# Designing a minibinder against a MarR family regulator

How does a binder grip a surface where small glycines and alanines lie among aromatic rings and charged side chains? This helical site on a MarR family DNA-binding transcriptional regulator poses that problem: covering nonpolar surface is favorable, but taking water from polar groups has a cost. All structures and binding effects described here are computed predictions, and none has been measured.

Target sequence: MAGKEPSGVQAPPAGPVPNGGPHPLVRLLQDFTIEANRYVDAAGGRKDMHRTDLNALAVIMRHTAKGSVVTPGILRKELHLSSPATTALIDRLDSSGHVVRERGTSDRRQVQLKMTPKAYQEGGAIFGPLARHMGTAMASFSEDELETVSRFMTAMVAATVAARDETSSE

Starting binder, 73 residues: MKEKLEEMYEYMKEKYKKKGIDERPNAKELLEHLQDLIDNADKYSEDELEDAGAFFFFMFMLIVVAAKEEKQQ

Initially, binder helix 3 runs across the site, placing Phe55 against target Met61, Tyr120, Gly123, Gly124 and Phe127, while binder helix 2 adds contacts alongside. Each design makes its replacements in the binder that is the running best.

## Design 1

Q: What happens with Ala52Leu and Ala66Tyr, both in helix 3?

A: Predicted affinity increases, and both replacements are kept. Binder Ala52 only grazes target Gly124, whereas leucine rests against it and Gln121. Tyrosine likewise turns a marginal contact with target Ala65 and Lys66 into a fuller one. Either larger side chain may be filling space that alanine leaves empty.

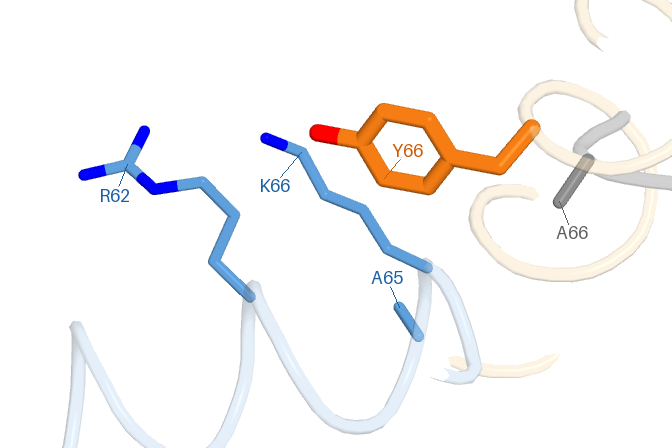
Ala66Tyr is shown with the old side chain gray, the new one orange, and target Arg62, Ala65 and Lys66 blue. Each close-up shows one of several predicted models, with close polar atoms joined by dashes; the description keeps to bonds found in a majority of the models.

## Design 2

Q: How do Asp51Ala, Leu52Ala and Leu62Phe fare in helix 3?

A: They are predicted to weaken binding and are dropped. Binder position 51 keeps target Gly128 but loses Pro129 and a salt bridge, or charge pair, with Arg132. Binder Ala52 gives up the packing just gained, and Phe62, despite its size, hardly reaches target Ala65. Any of these losses could contribute.

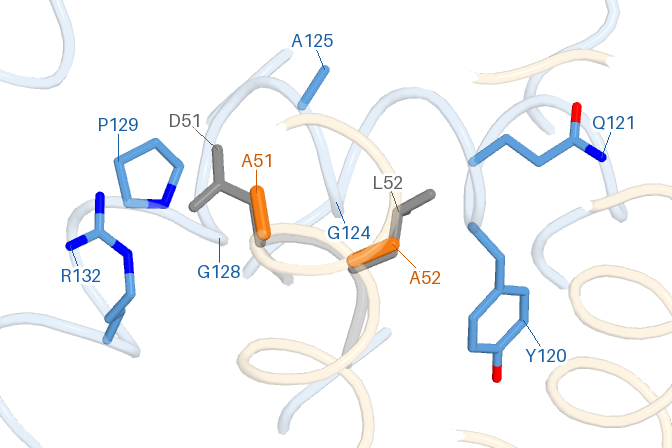
Asp51Ala and Leu52Ala appear with target Gln121, Gly124, Gly128, Pro129 and Arg132.

## Design 3

Q: What follows from Asn26Ser in helix 2, with Ala54Asp and Phe56Trp in helix 3?

A: Predicted affinity decreases sharply, so the running best stands. There, binder Asn26 hydrogen-bonds to the backbone of target Thr64 and Ala65, binder Ala54 lies against target Ala131 and Arg132, and binder Phe56 meets target Tyr120. The variant cannot be placed reliably, leaving only inferences: serine may be too short, aspartate costly to bury, or tryptophan too bulky.

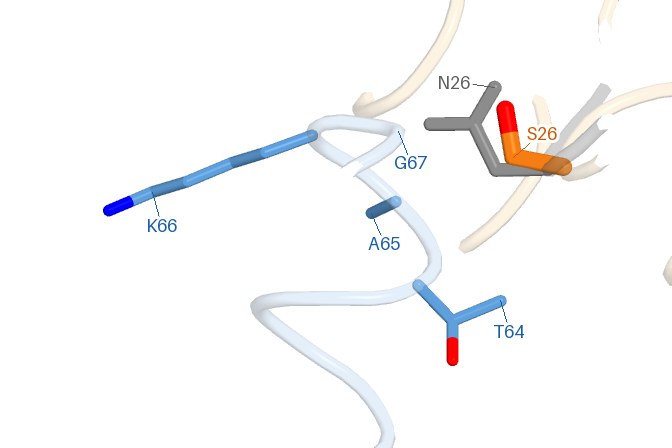
Asn26Ser is drawn beside target Thr64, Ala65, Lys66 and Gly67.

## Design 4

Q: What is the effect of Asn26Gln with Tyr66Glu?

A: The design is inferior by the score and is set aside. Glutamine still touches target Thr64 but loses the backbone hydrogen bonds and the contact with target Gly67, suggesting that its extra carbon misplaces the amide. Glutamate stays against target Ala65 and Lys66, though it offers less nonpolar surface than tyrosine.

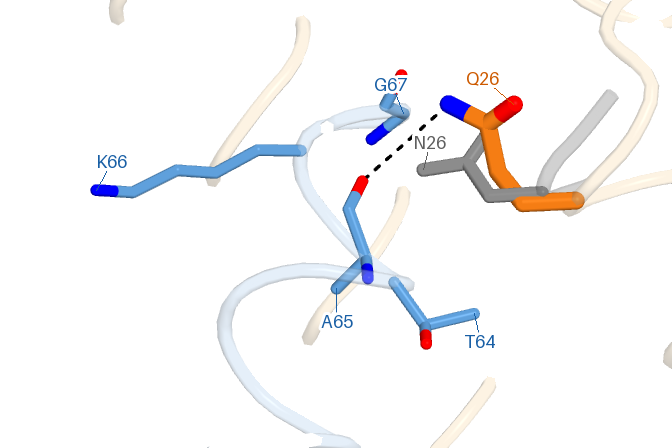
Asn26Gln appears with target Thr64 through Gly67.

## Design 5

Q: How does helix 3 respond to Glu50Tyr and Tyr66Trp?

A: The pair is predicted to be deleterious, and neither is kept. Binder position 50 still meets target Arg132, and tryptophan still meets target Ala65 and Lys66, so the contacts do not explain the result. Removing a negative charge beside the arginine is one possible cost.

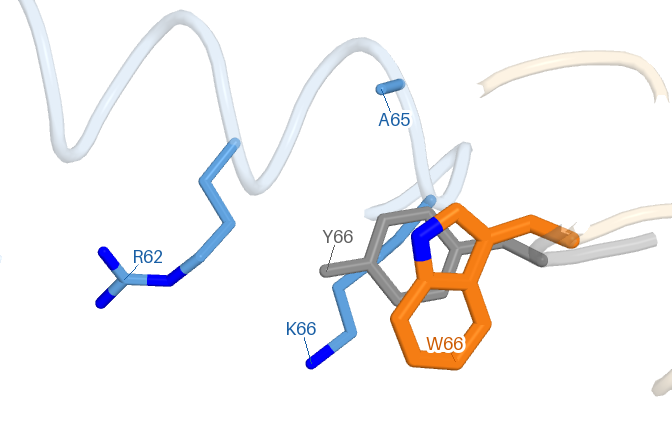
Tyr66Trp is shown near target Arg62, Ala65 and Lys66.

## Design 6

Q: What comes of Leu37Thr in helix 2, with Met59Phe and Leu62Ala in helix 3?

A: They are predicted to strengthen binding, and all enter the running best. Binder Met59 reaches only target Met61, while phenylalanine also covers Thr64, Ala65 and Tyr120. Binder position 62 largely withdraws from target Ala65, and position 37 has no lasting contact in either form. The ring, spanning two target helices, is a plausible source of the gain, although its effect is not isolated.

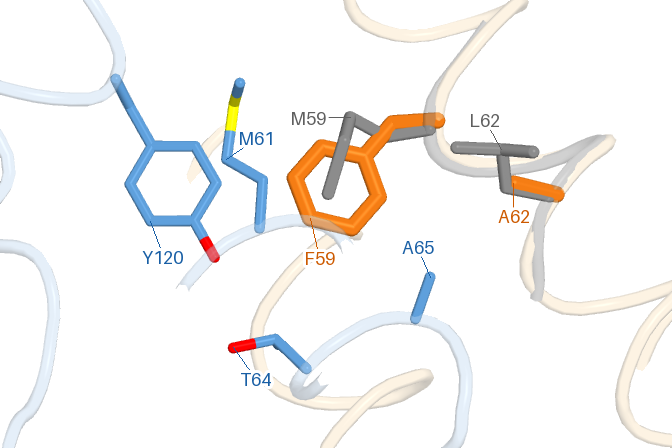
Met59Phe and Leu62Ala are drawn with target Met61, Thr64, Ala65 and Tyr120.

## Design 7

Q: What happens when Asn26His accompanies Tyr44Arg, in the loop before helix 3?

A: Predicted affinity decreases, and both are discarded. Histidine retains only the contact with target Gly67, losing asparagine's backbone hydrogen bonds. Arginine preserves tyrosine's hydrogen bond to target Gln121 and adds packing there, which makes binder position 26 the likelier cause.

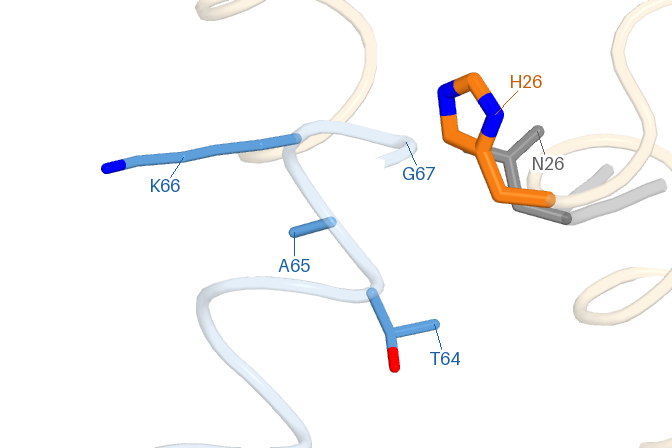
Asn26His is shown beside target Thr64, Ala65, Lys66 and Gly67.

## Design 8

Q: How do His33Asn in helix 2 and Val65Ala in helix 3 fare?

A: This design is superior by the score and becomes the running best. Asparagine keeps histidine's contact with target Tyr120 but leaves Pro117, and binder Leu30 regains contact with that tyrosine. Binder position 65 has no steady partner before or after. A smaller residue 33 may let helix 2 settle differently, though alanine's preference for helices could also matter.

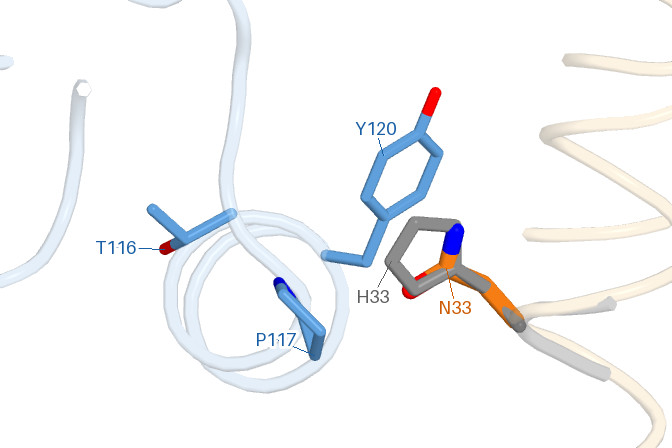
His33Asn appears with target Thr116, Pro117 and Tyr120.

## Design 9

Q: What results from Lys28Gln in helix 2 together with Tyr66Asp?

A: Binding is predicted to weaken, so neither is adopted. Aspartate touches target Lys66 but no longer covers target Ala65, while binder position 28 makes no consistent contact either way. As with glutamate earlier, an acid near the lysine seems a poor substitute for tyrosine's ring.

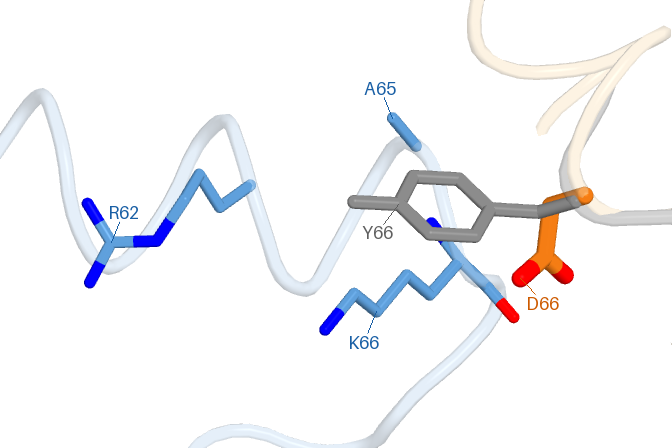
Tyr66Asp is drawn with target Arg62, Ala65 and Lys66.

## Design 10

Q: What do Phe55Arg, Tyr66Glu and Glu70Tyr do in helix 3?

A: They are predicted to be strongly deleterious and are rejected. No dependable bound arrangement emerges. In the running best, binder Phe55 lies over target Gly123 and Gly124, among Met61, Tyr120 and Phe127, a setting probably ill suited to a charge. Losing binder Tyr66 may add to the cost, whereas Glu70 only brushes target Lys66 to begin with.

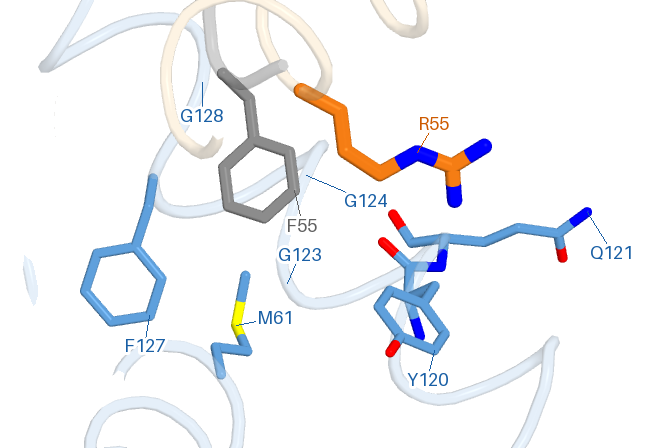
Phe55Arg is shown among target Met61, Tyr120, Gly123, Gly124 and Phe127.

## Design 11

Q: How does Tyr44Leu with Phe55Glu compare with the running best?

A: It is far inferior by the score and is dropped. The model finds no trustworthy placement on the target. Leucine's side chain cannot supply the hydrogen bond to target Gln121, and glutamate would bring charge into the patch that phenylalanine covers. Both signs of charge now appear unsuitable there, although neither is tested alone.

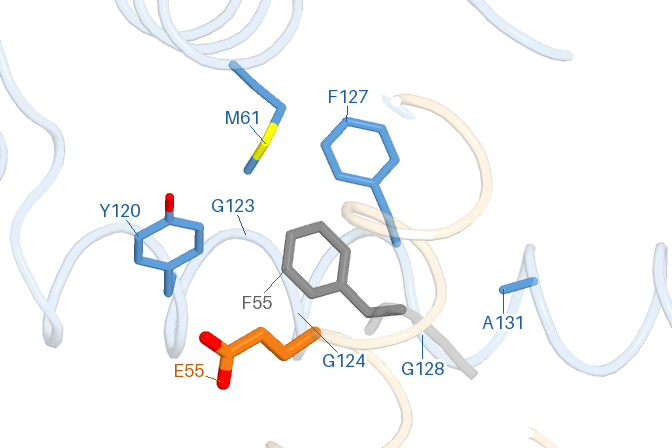
Phe55Glu appears with target Met61, Tyr120, Gly123, Gly124 and Phe127.

## Design 12

Q: What follows from Leu30Ile in helix 2, with Ala62Glu and Glu70Lys in helix 3?

A: Predicted affinity decreases, leaving the running best unchanged. Isoleucine still meets target Tyr120, and binder positions 62 and 70 still only skim target Ala65 and Lys66, respectively. These contacts offer no clear explanation.

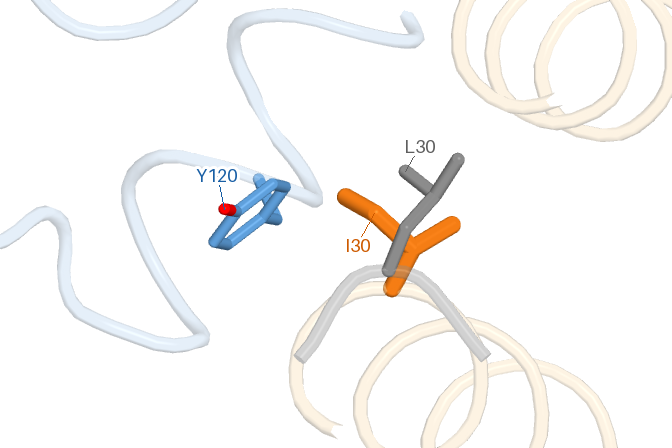
Leu30Ile is drawn next to target Tyr120.

## Design 13

Q: What is the effect of Asn33Phe, Asp51Tyr and Phe59Ile?

A: They are predicted to weaken binding greatly, and none is kept. Tyrosine holds target Gly128 and Pro129 but forfeits the salt bridge to Arg132. Isoleucine retains target Met61 and Tyr120 but loses Thr64 and Ala65. Binder Phe33 adds target Pro117, yet binder Glu29 and Leu30 both leave target Tyr120, costing Glu29 its hydrogen bond. The damage may therefore be spread across the interface.

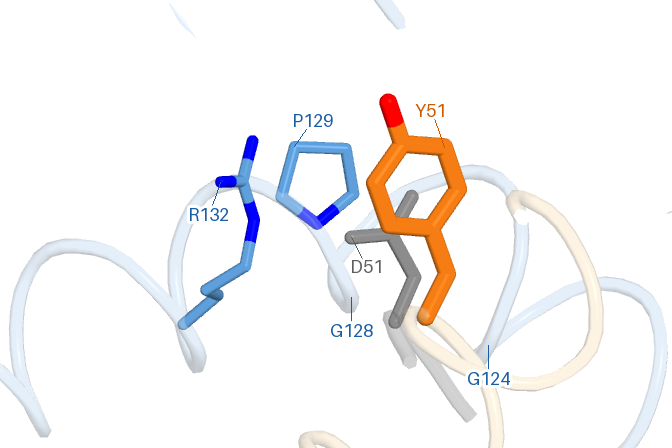
Asp51Tyr is shown with target Gly124, Gly128, Pro129 and Arg132.

## Design 14

Q: How does helix 3 respond to Phe55Thr and Phe58His?

A: Predicted affinity decreases steeply, and the pair is discarded. Of the partners of binder Phe55, threonine keeps only target Gly124. Binder Phe58 lies against target Ala131, Met134, Gly135 and Met138, but histidine makes no stable contact. Binder Glu29 and Leu52 also lose target Tyr120 and Gly124, respectively, although binder Tyr44 gains packing against target Gln121. Removing a central ring may unsettle its neighbors.

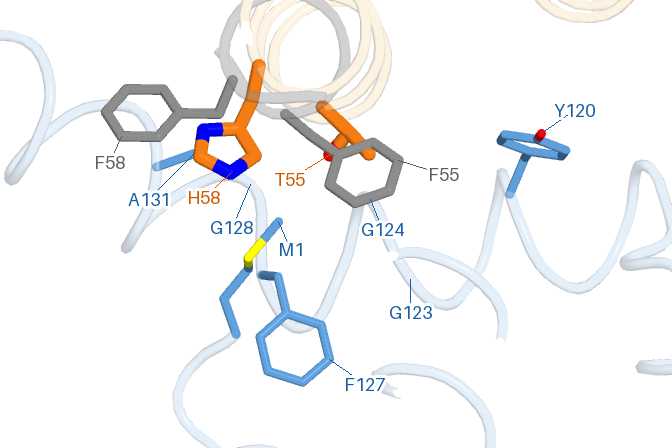
Phe55Thr and Phe58His appear with target Tyr120, Gly123, Gly124, Phe127 and Ala131.

## Design 15

Q: What comes of Asp51Glu and Ile63Phe in helix 3?

A: The combination is predicted to be highly deleterious and is not retained. Its bound position is too uncertain to assign contacts. Glutamate keeps the charge but may have the wrong reach for target Arg132, while phenylalanine may crowd target Ala65, where isoleucine rests.

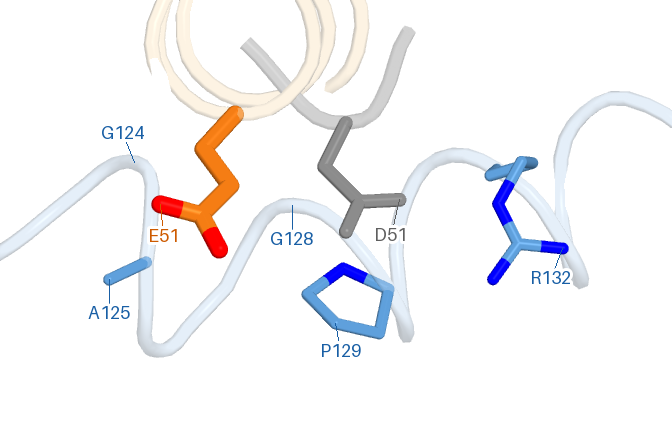
Asp51Glu is drawn near target Gly128, Pro129 and Arg132.

## Design 16

Q: What happens with Phe58Ala, Phe60Ala and Gln72Arg in helix 3?

A: They are predicted to be beneficial, and all are carried forward. Binder Ala58 only grazes target Ala131, giving up Met134, Gly135 and Met138, and binder Leu30 loses target Tyr120. Binder positions 60 and 72 have no persistent contact before or after. The contacts do not account for the gain, but binder Phe58 appears dispensable, pointing to Phe55Thr as the likelier problem in design 14.

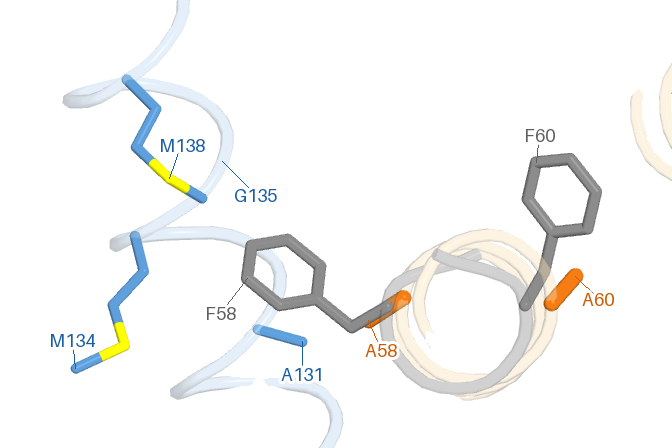
Phe58Ala and Phe60Ala are shown with target Ala131, Met134, Gly135 and Met138.

## What the predictions favor

Design 16 is the overall best, far superior to the start by the score, with a confidently modelled interface. It carries His33Asn, Leu37Thr, Ala52Leu, Phe58Ala, Met59Phe, Phe60Ala, Leu62Ala, Val65Ala, Ala66Tyr and Gln72Arg.

Final binder: MKEKLEEMYEYMKEKYKKKGIDERPNAKELLENLQDTIDNADKYSEDELEDLGAFFFAFAMAIVAYAKEEKRQ

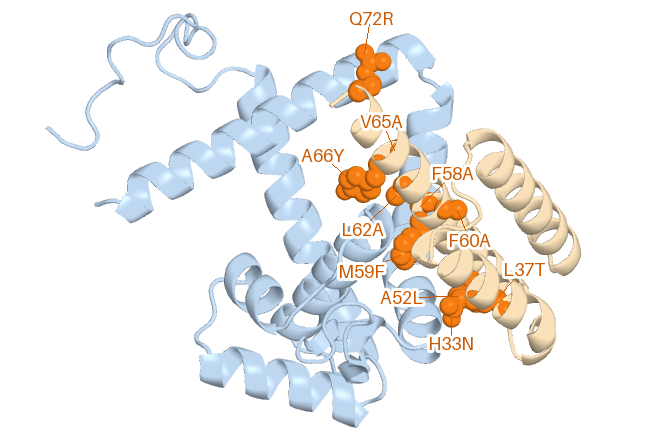
The final complex shows the target in pale blue and the binder in pale orange, with side chains that differ from the start as orange spheres.

Because the replacements come in groups, each preference is an inference. The predictions favor a nonpolar center, with binder Phe55 over target Gly123 and Gly124, and binder Phe59 spanning target Met61 and Tyr120. Binder Leu52, Phe56, Ile63 and Tyr66 extend that packing, while Ala54 and Asn33 stay compact.

Around this center, they favor polar groups of the right reach: binder Asn26 for the backbone of target Thr64 and Ala65, binder Asp51 for target Arg132, and binder Glu29 and Tyr44 for target Tyr120 and Gln121, respectively. In the binder, they argue against charged or small residues at 55, acids at 66, and changes to the length or chemistry of Asn26 and Asp51.